The target is the exodeoxyribonuclease 7 small subunit from Cyanobacteriota.

Target sequence: MPRAKKSADNWNYETSVEQVEAIITDLETGDLPLADIFEQFEKAVTELKKCDNFLQDKQQQAQLLIETLIPESDEQVS

Starting minibinder sequence: SKEKEKEEKEDKKRERLEKLLDMMKVIEDNKKDIKEYIEILMMILMKFGEINPDDAEEFVELMDMAREIIKKMKDD

Folding the sequences together gives this model.
């Protein structure tokens, strides 16, 4: 069984952040050809978009769980 | 008895809530980190655009991509 499905699911938040940090470091040192600068920026922005989506999903999940644990009170009219 | 059972149930709820609140704090801190990375990228991009005025249009396109992500973070 090839792991083609796993390659789509192998994205990892911490690894993505590390990749972005490496890109920022490379851009700050200024040794990249212009074409590579554009490519690296696009890559970093794409990875950050994935990170934001992941964090939003986790935040929504945690928020729903917290709401099940908070007593029904005046502040939580629904 | 019923009093002991209620106390144990409340302790478990408190522990779960504390863990979830800690997780929310971690998530919020990470969202701030992501926003800061985007802002750093935008600052670097503006500097490259100032140094390379002939290529400024291409840097604007990348800036728009970064702004889209920040806008999405605010809308959520």
């Amino acid at each position: 069984m090839p792991r083609a499905k796993k390659s789509a699911d192998n994205w990892n938040y911490e690894t993505s952040v590390e990749q972005v940090e490496a890109i920022i470091t490379d851009l700050e040192t200024g040794d990249l050809p212009l074409a590579d600068i554009f490519e690296q920026f696009e890559k970093a922005v794409t990875e950050l978009k994935k990170c934001d989506n992941f964090l939003q999903d986790k935040q929504q999940q945690a928020q729903l769980l917290i709401e099940t644990l908070i007593p029904e009170s005046d502040e939580q009219v629904s | 008895s019923k009093e002991k059972e209620k106390e144990e149930k409340e302790d478990k709820k408190r522990e779960r809530l504390e863990k979830l609140l800690d997780m929310m704090k971690v998530i919020e801190d990470n969202k701030k980190d992501i926003k800061e990375y985007i802002e750093i990228l935008m600052m670097i991009l503006m500097k490259f655009g100032e140094i390379n005025p002939d290529d400024a249009e291409e840097f604007v396109e990348l800036m728009d991509m970064a702004r889209e992500i920040i806008k999405k973070m605010k809308d959520d």

All structures and binding effects described here come from computational prediction, and none has been measured at the bench.

Round 1 changes Leu41 to Arg in the binder's first helix, and predicted affinity is far lower. The leucine sits among the target's Ile24, Phe41 and Ala44, whereas the arginine variant cannot be placed on the target with any confidence. A long, charged side chain is probably too costly to bury in this nonpolar patch. The starting design remains the running best.

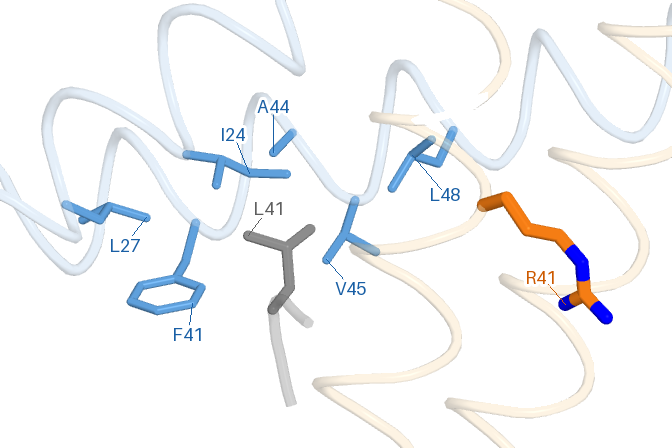
Leu41 to Arg, with the variant overlaid on the earlier pose near target Ile24, Phe41 and Ala44; the old side chain is gray, the new one orange and the target's residues blue. Here and below, any dashes link polar atoms that lie close in one sampled model; the text follows the consensus of the predictions, so the two can differ.

In round 2, Lys72 to Asn in the binder's second helix leaves predicted affinity about the same. The lysine donates a hydrogen bond to target Asn53, while the shorter asparagine only grazes target Lys49. That bond seems to be worth little, perhaps because water can satisfy both partners equally well. The mutation is not kept.

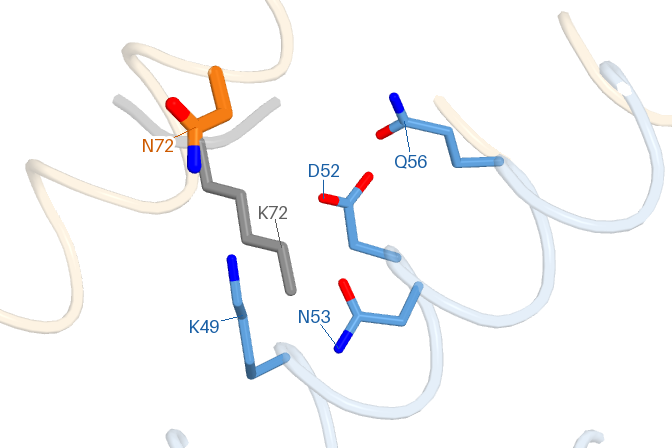
Lys72 to Asn, with target Lys49, Asp52, Asn53 and Gln56.

Round 3 tries Arg16 to Glu in the first helix, with no appreciable predicted effect. Both side chains lie against target Leu69. Since the charge can be reversed without consequence, the contact probably involves only the nonpolar stem of the side chain. The running best keeps Arg16.

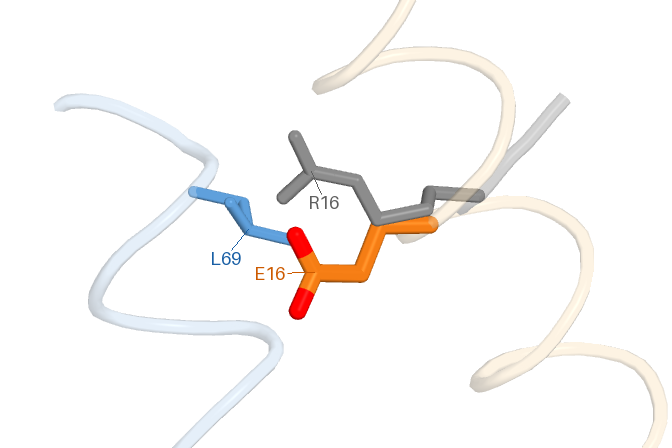
Arg16 to Glu, beside target Leu69.

Leu21 to Ile, also in the first helix, is the mutation in round 4, and predicted binding is essentially unchanged. Either isomer just brushes target Ile66, so the different branching has little target surface to act on. Leu21 stays.

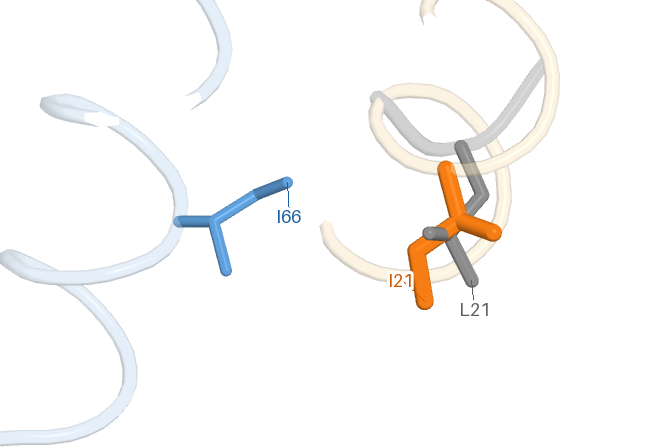
Leu21 to Ile, beside target Ile66.

Round 5 replaces Phe59 in the second helix with Lys, which is predicted to weaken binding. The phenylalanine rests against target Phe38, but the lysine finds no stable partner on the target. Its neighbors suffer too: binder Glu58 loses target Phe38, and binder Leu62 loses target Phe41 and Glu42. The nonpolar ring appears to help seat this stretch of helix, and the running best retains it.

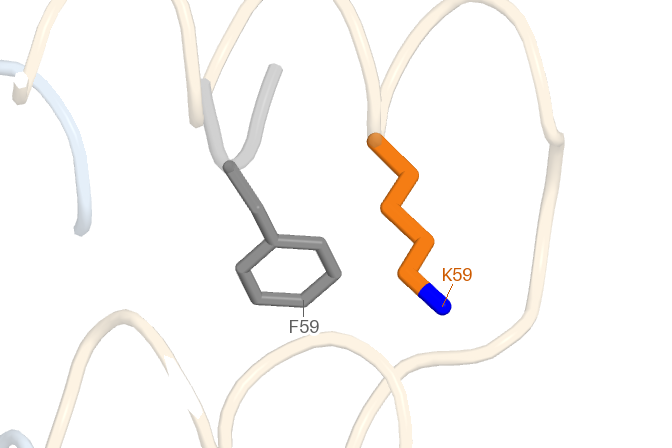
Phe59 to Lys, with the old binder overlaid on the new pose and no target residue near enough to be drawn.

For round 6, Ile38 to Val in the first helix, the predicted effect is positive. Valine keeps the isoleucine's contact with target Leu48 while being one carbon smaller, and Ile69 in the binder's second helix now reaches that same leucine. Trimming the side chain may let the helices settle more closely around it. The Val38 design becomes the running best.

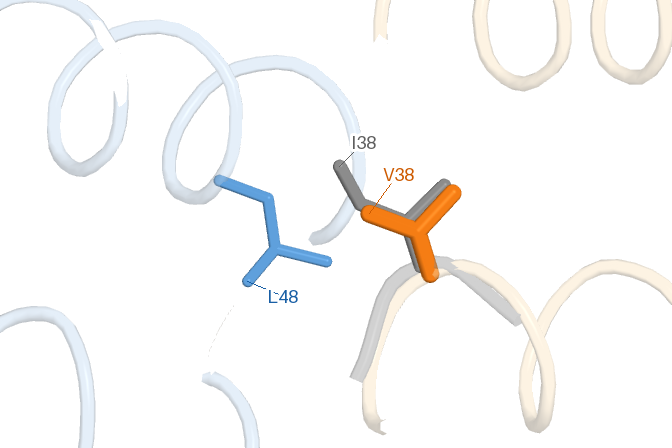
Ile38 to Val, beside target Leu48.

Round 7 changes Leu62 to Ile in the second helix, and predicted affinity is lower. The leucine touches target Phe38, Phe41 and Glu42, while the isoleucine holds on to Phe41 and Glu42 but loses Phe38. The two residues are equally large and similarly hydrophobic, so the likely cause is shape: isoleucine branches nearer the backbone and covers a different area. The mutation is dropped.

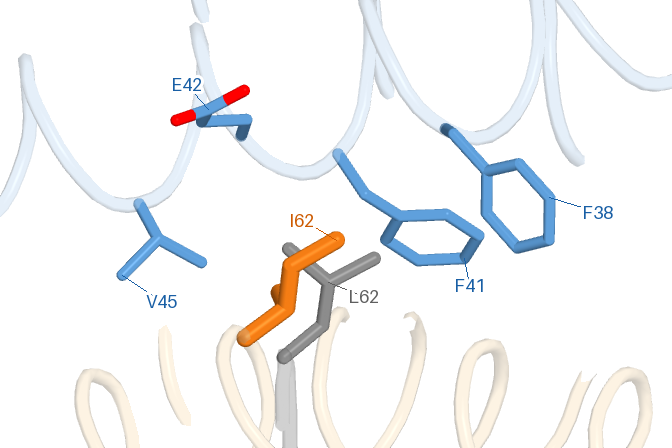
Leu62 to Ile, with target Phe38, Phe41, Glu42 and Val45.

In round 8, Phe59 to Tyr is predicted to weaken binding. The ring still meets target Phe38, but Asp55 in the binder's loop loses its contact with target Leu34. Binder Asp76 also moves away from the like charge of target Asp52, a relief that evidently does not compensate. The added hydroxyl may be hard to accommodate in a nonpolar setting, which would agree with the poor result for lysine. Phe59 stays.

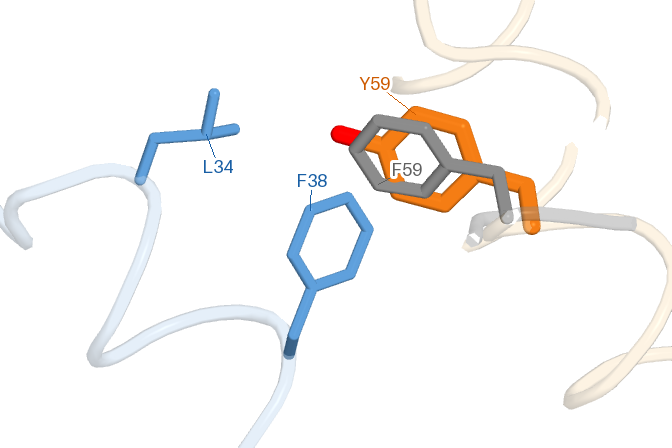
Phe59 to Tyr, with target Leu34 and Phe38.

Round 9 takes Val38 to Tyr, and the predicted effect is negative. The tyrosine maintains the contact with target Leu48 and adds a hydrogen bond to the backbone of target Lys49. Binder Met24 also gains target Ile66, and binder Ile44 gains target Leu27.

The losses fall on the loop and second helix, where binder Asp55, Leu62 and Met65 part from target Phe38, Glu42 and Val45, respectively. The large ring probably pushes that side of the binder away, at a cost the new hydrogen bond cannot repay. Together with round 6, this suggests a site with limited room, and Val38 is retained.

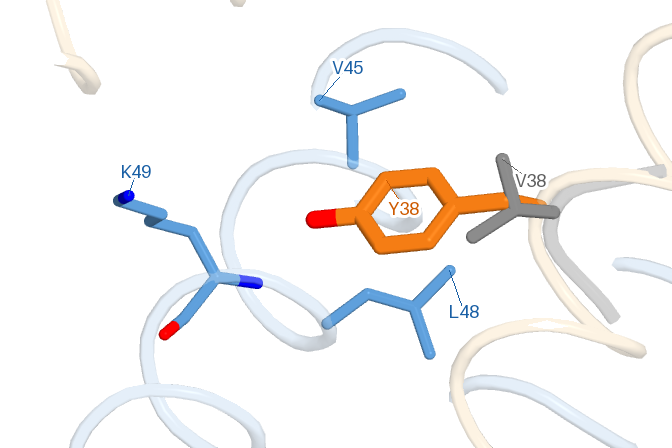
Val38 to Tyr, with target Val45, Leu48 and Lys49.

With Asn52 to Tyr in the loop between the binder's helices, round 10 gives higher predicted affinity. The asparagine hardly reaches target Leu34, whereas the tyrosine lies firmly against it. An aromatic ring offers a broad face to a leucine side chain, so the gain plausibly comes from covering nonpolar surface that the small amide leaves open. The running best now carries both Val38 and Tyr52.

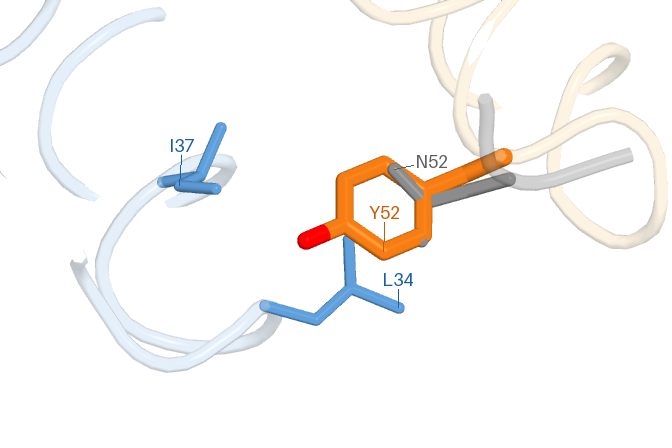
Asn52 to Tyr, with target Leu34 and Ile37.

Round 11 tests Met73 to Ile near the end of the second helix, and the predicted effect is neutral. Both residues lean on target Asp52. Neither can pair with its charge, so exchanging one nonpolar side chain for another presumably makes little difference. Met73 is left in place.

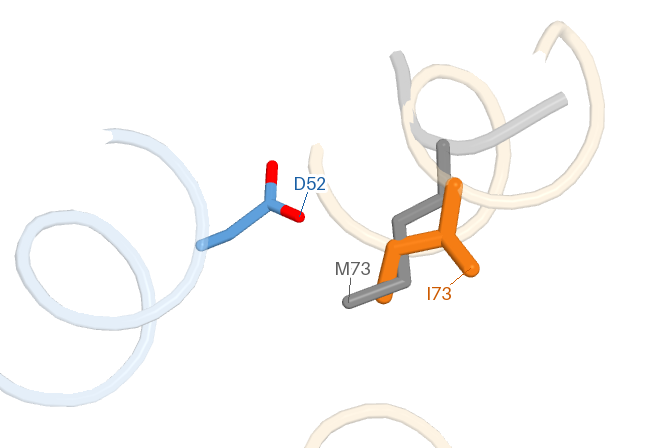
Met73 to Ile, beside target Asp52.

Lys13 to Arg in the first helix, tried in round 12, is predicted to neither strengthen nor weaken binding. The lysine skims target Leu69 and Pro71, and the arginine makes fuller contact with Leu69. The charge is preserved, and the extra contact at this far end of the interface seems too minor to matter. The running best is unchanged.

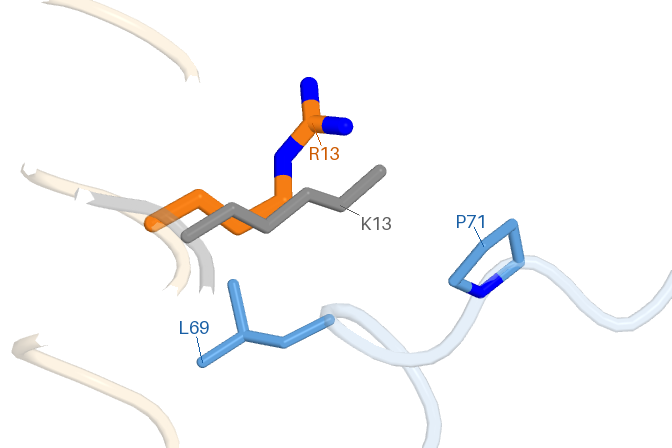
Lys13 to Arg, with target Leu69 and Pro71.

Round 13 changes Phe59 to Pro, which is predicted to weaken binding severely. In the current running best, the phenylalanine is surrounded by target Leu34, Ile37, Phe38 and Phe41, and proline keeps only Phe38. Binder Ile44 and Phe48 both lose target Phe41, and binder Met23 loses target Ala62, although Ile44 picks up target Leu27.

Proline is too small to fill the ring's place, and it lacks the backbone NH used in helical hydrogen bonding. Both a cavity and a distorted helix could contribute. The mutation is discarded.

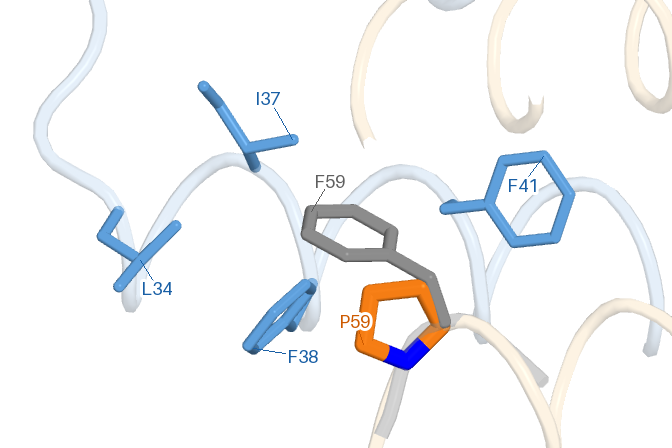
Phe59 to Pro, with target Leu34, Ile37, Phe38 and Phe41.

In round 14, Arg16 to Ser leaves predicted affinity roughly where it was. The short serine retains only a glancing contact with target Leu69, while binder Leu20 gains one with target Ala62. With glutamate and serine both tolerated, position 16 appears to contribute little through either charge or length. Arg16 is kept.

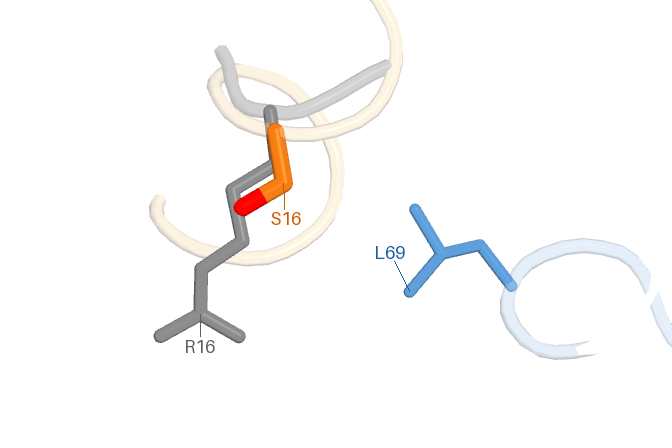
Arg16 to Ser, beside target Leu69.

Round 15 applies Leu62 to Ile again, now in the design with Tyr52, and there is no clear change in predicted affinity. Leucine and isoleucine both contact target Phe41 and Glu42. In this background the leucine already lacks the contact with target Phe38 that the mutation removed in round 7, which may explain why the penalty disappears. The same substitution can thus fare differently once its surroundings shift. Leu62 remains in the running best.

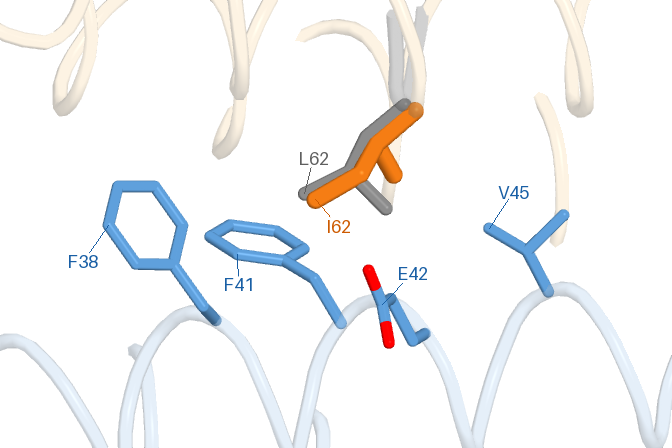
Leu62 to Ile in the Tyr52 design, with target Phe38, Phe41, Glu42 and Val45.

Round 16 revisits Phe59 to Tyr in the same background, and the predicted effect is strongly negative. The tyrosine touches only target Phe38, giving up the phenylalanine's contacts with target Leu34, Ile37 and Phe41. The penalty is larger than in round 8, probably because the phenylalanine is now more enclosed and has more to lose. A hydroxyl with no room or polar partner could keep the ring out of this cluster. The running best keeps Phe59.

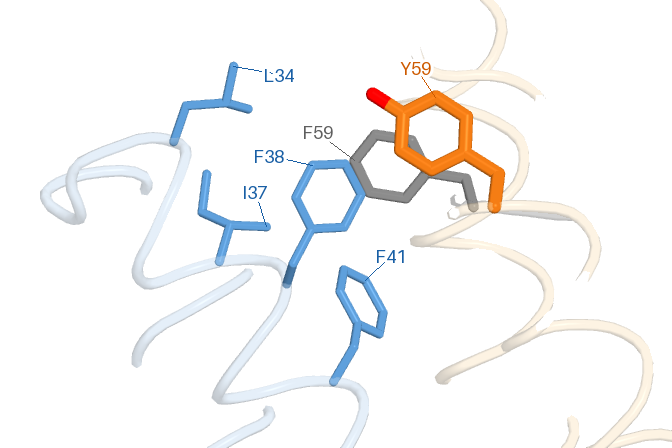
Phe59 to Tyr in the Tyr52 design, with target Leu34, Ile37, Phe38 and Phe41.

For round 17, Ile34 to Met in the binder's first helix, predicted affinity holds about level. The isoleucine contacts target Tyr13, Leu48 and Cys51, and the methionine keeps only Cys51. Those losses might be expected to hurt, so the contacts do not explain the result. The mutation is not adopted.

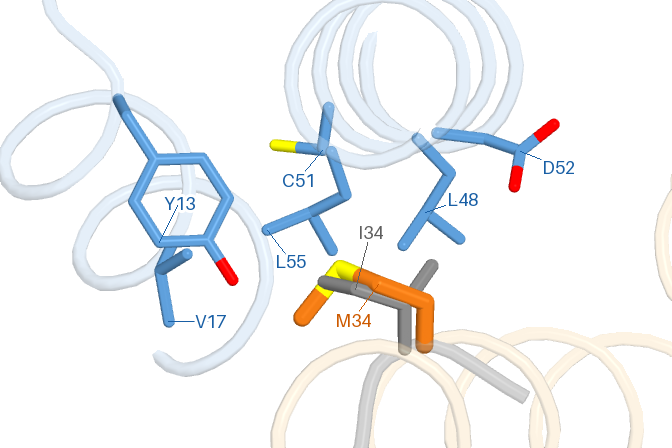
Ile34 to Met, with target residues including Tyr13, Leu48 and Cys51.

Round 18 repeats Leu41 to Arg on the running best, and predicted affinity is again much lower. The leucine here touches target Leu48 as well as Ile24, Phe41 and Ala44, while the arginine once more leaves the binder without a reliable placement. Val38 and Tyr52 do not rescue what is likely a buried charge in the middle of the interface. Leu41 stays.

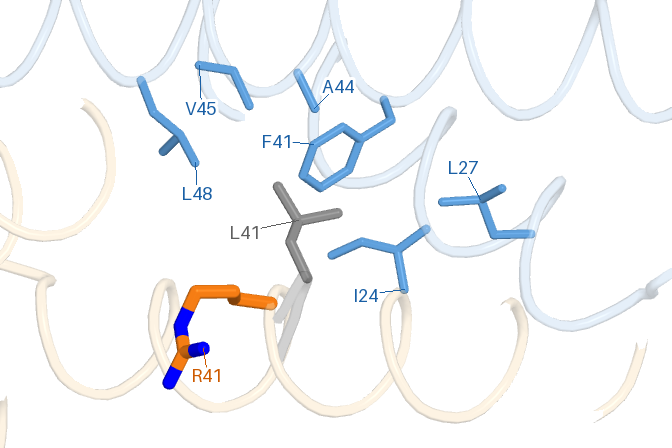
Leu41 to Arg in the Tyr52 design, with target residues including Ile24, Phe41, Ala44 and Leu48.

The best design overall is the one from round 10, carrying Ile38 to Val and Asn52 to Tyr. Its predicted affinity is higher than that of the starting design, and its interface is modelled with confidence.

Final sequence: SKEKEKEEKEDKKRERLEKLLDMMKVIEDNKKDIKEYVEILMMILMKFGEIYPDDAEEFVELMDMAREIIKKMKDD

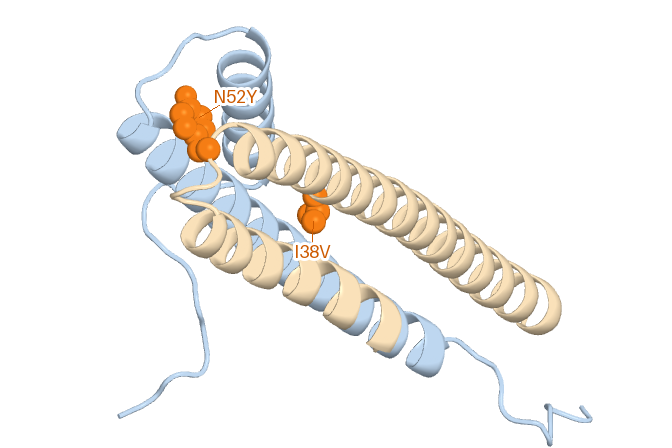
The final complex, with the target in pale blue, the binder in pale orange and the side chains that differ from the start as orange spheres.

Against this target, the predictions favor well-fitted nonpolar side chains, above all at binder positions 41 and 59. Position 41 is well served by leucine, which sits among target Ile24, Phe41, Ala44 and Leu48. Position 59 favors phenylalanine over every alternative tried, filling the space between target Leu34, Ile37, Phe38 and Phe41. Size matters in both directions nearby, with a small valine preferred at binder position 38 against target Leu48 and a broad tyrosine ring preferred at position 52 over target Leu34. At position 62, leucine is the safer choice, since isoleucine matches it in only one of two backgrounds.

The modelled interface also includes binder Leu17, Leu20, Met24 and Ile27 along the target's stretch from Leu55 to Ile66, and hydrogen bonds from binder Asn30, Lys31 and Tyr37 to target Tyr13, Gln59 and Glu21, respectively. These positions are not mutated, so their individual worth is unknown. Binder positions 13, 16, 21, 34, 72 and 73 accept the substitutions tried with little predicted change. The predictions argue against a charged arginine at position 41, against lysine, proline or even an added hydroxyl at position 59, and against a bulky ring at position 38, even one that brings a new hydrogen bond.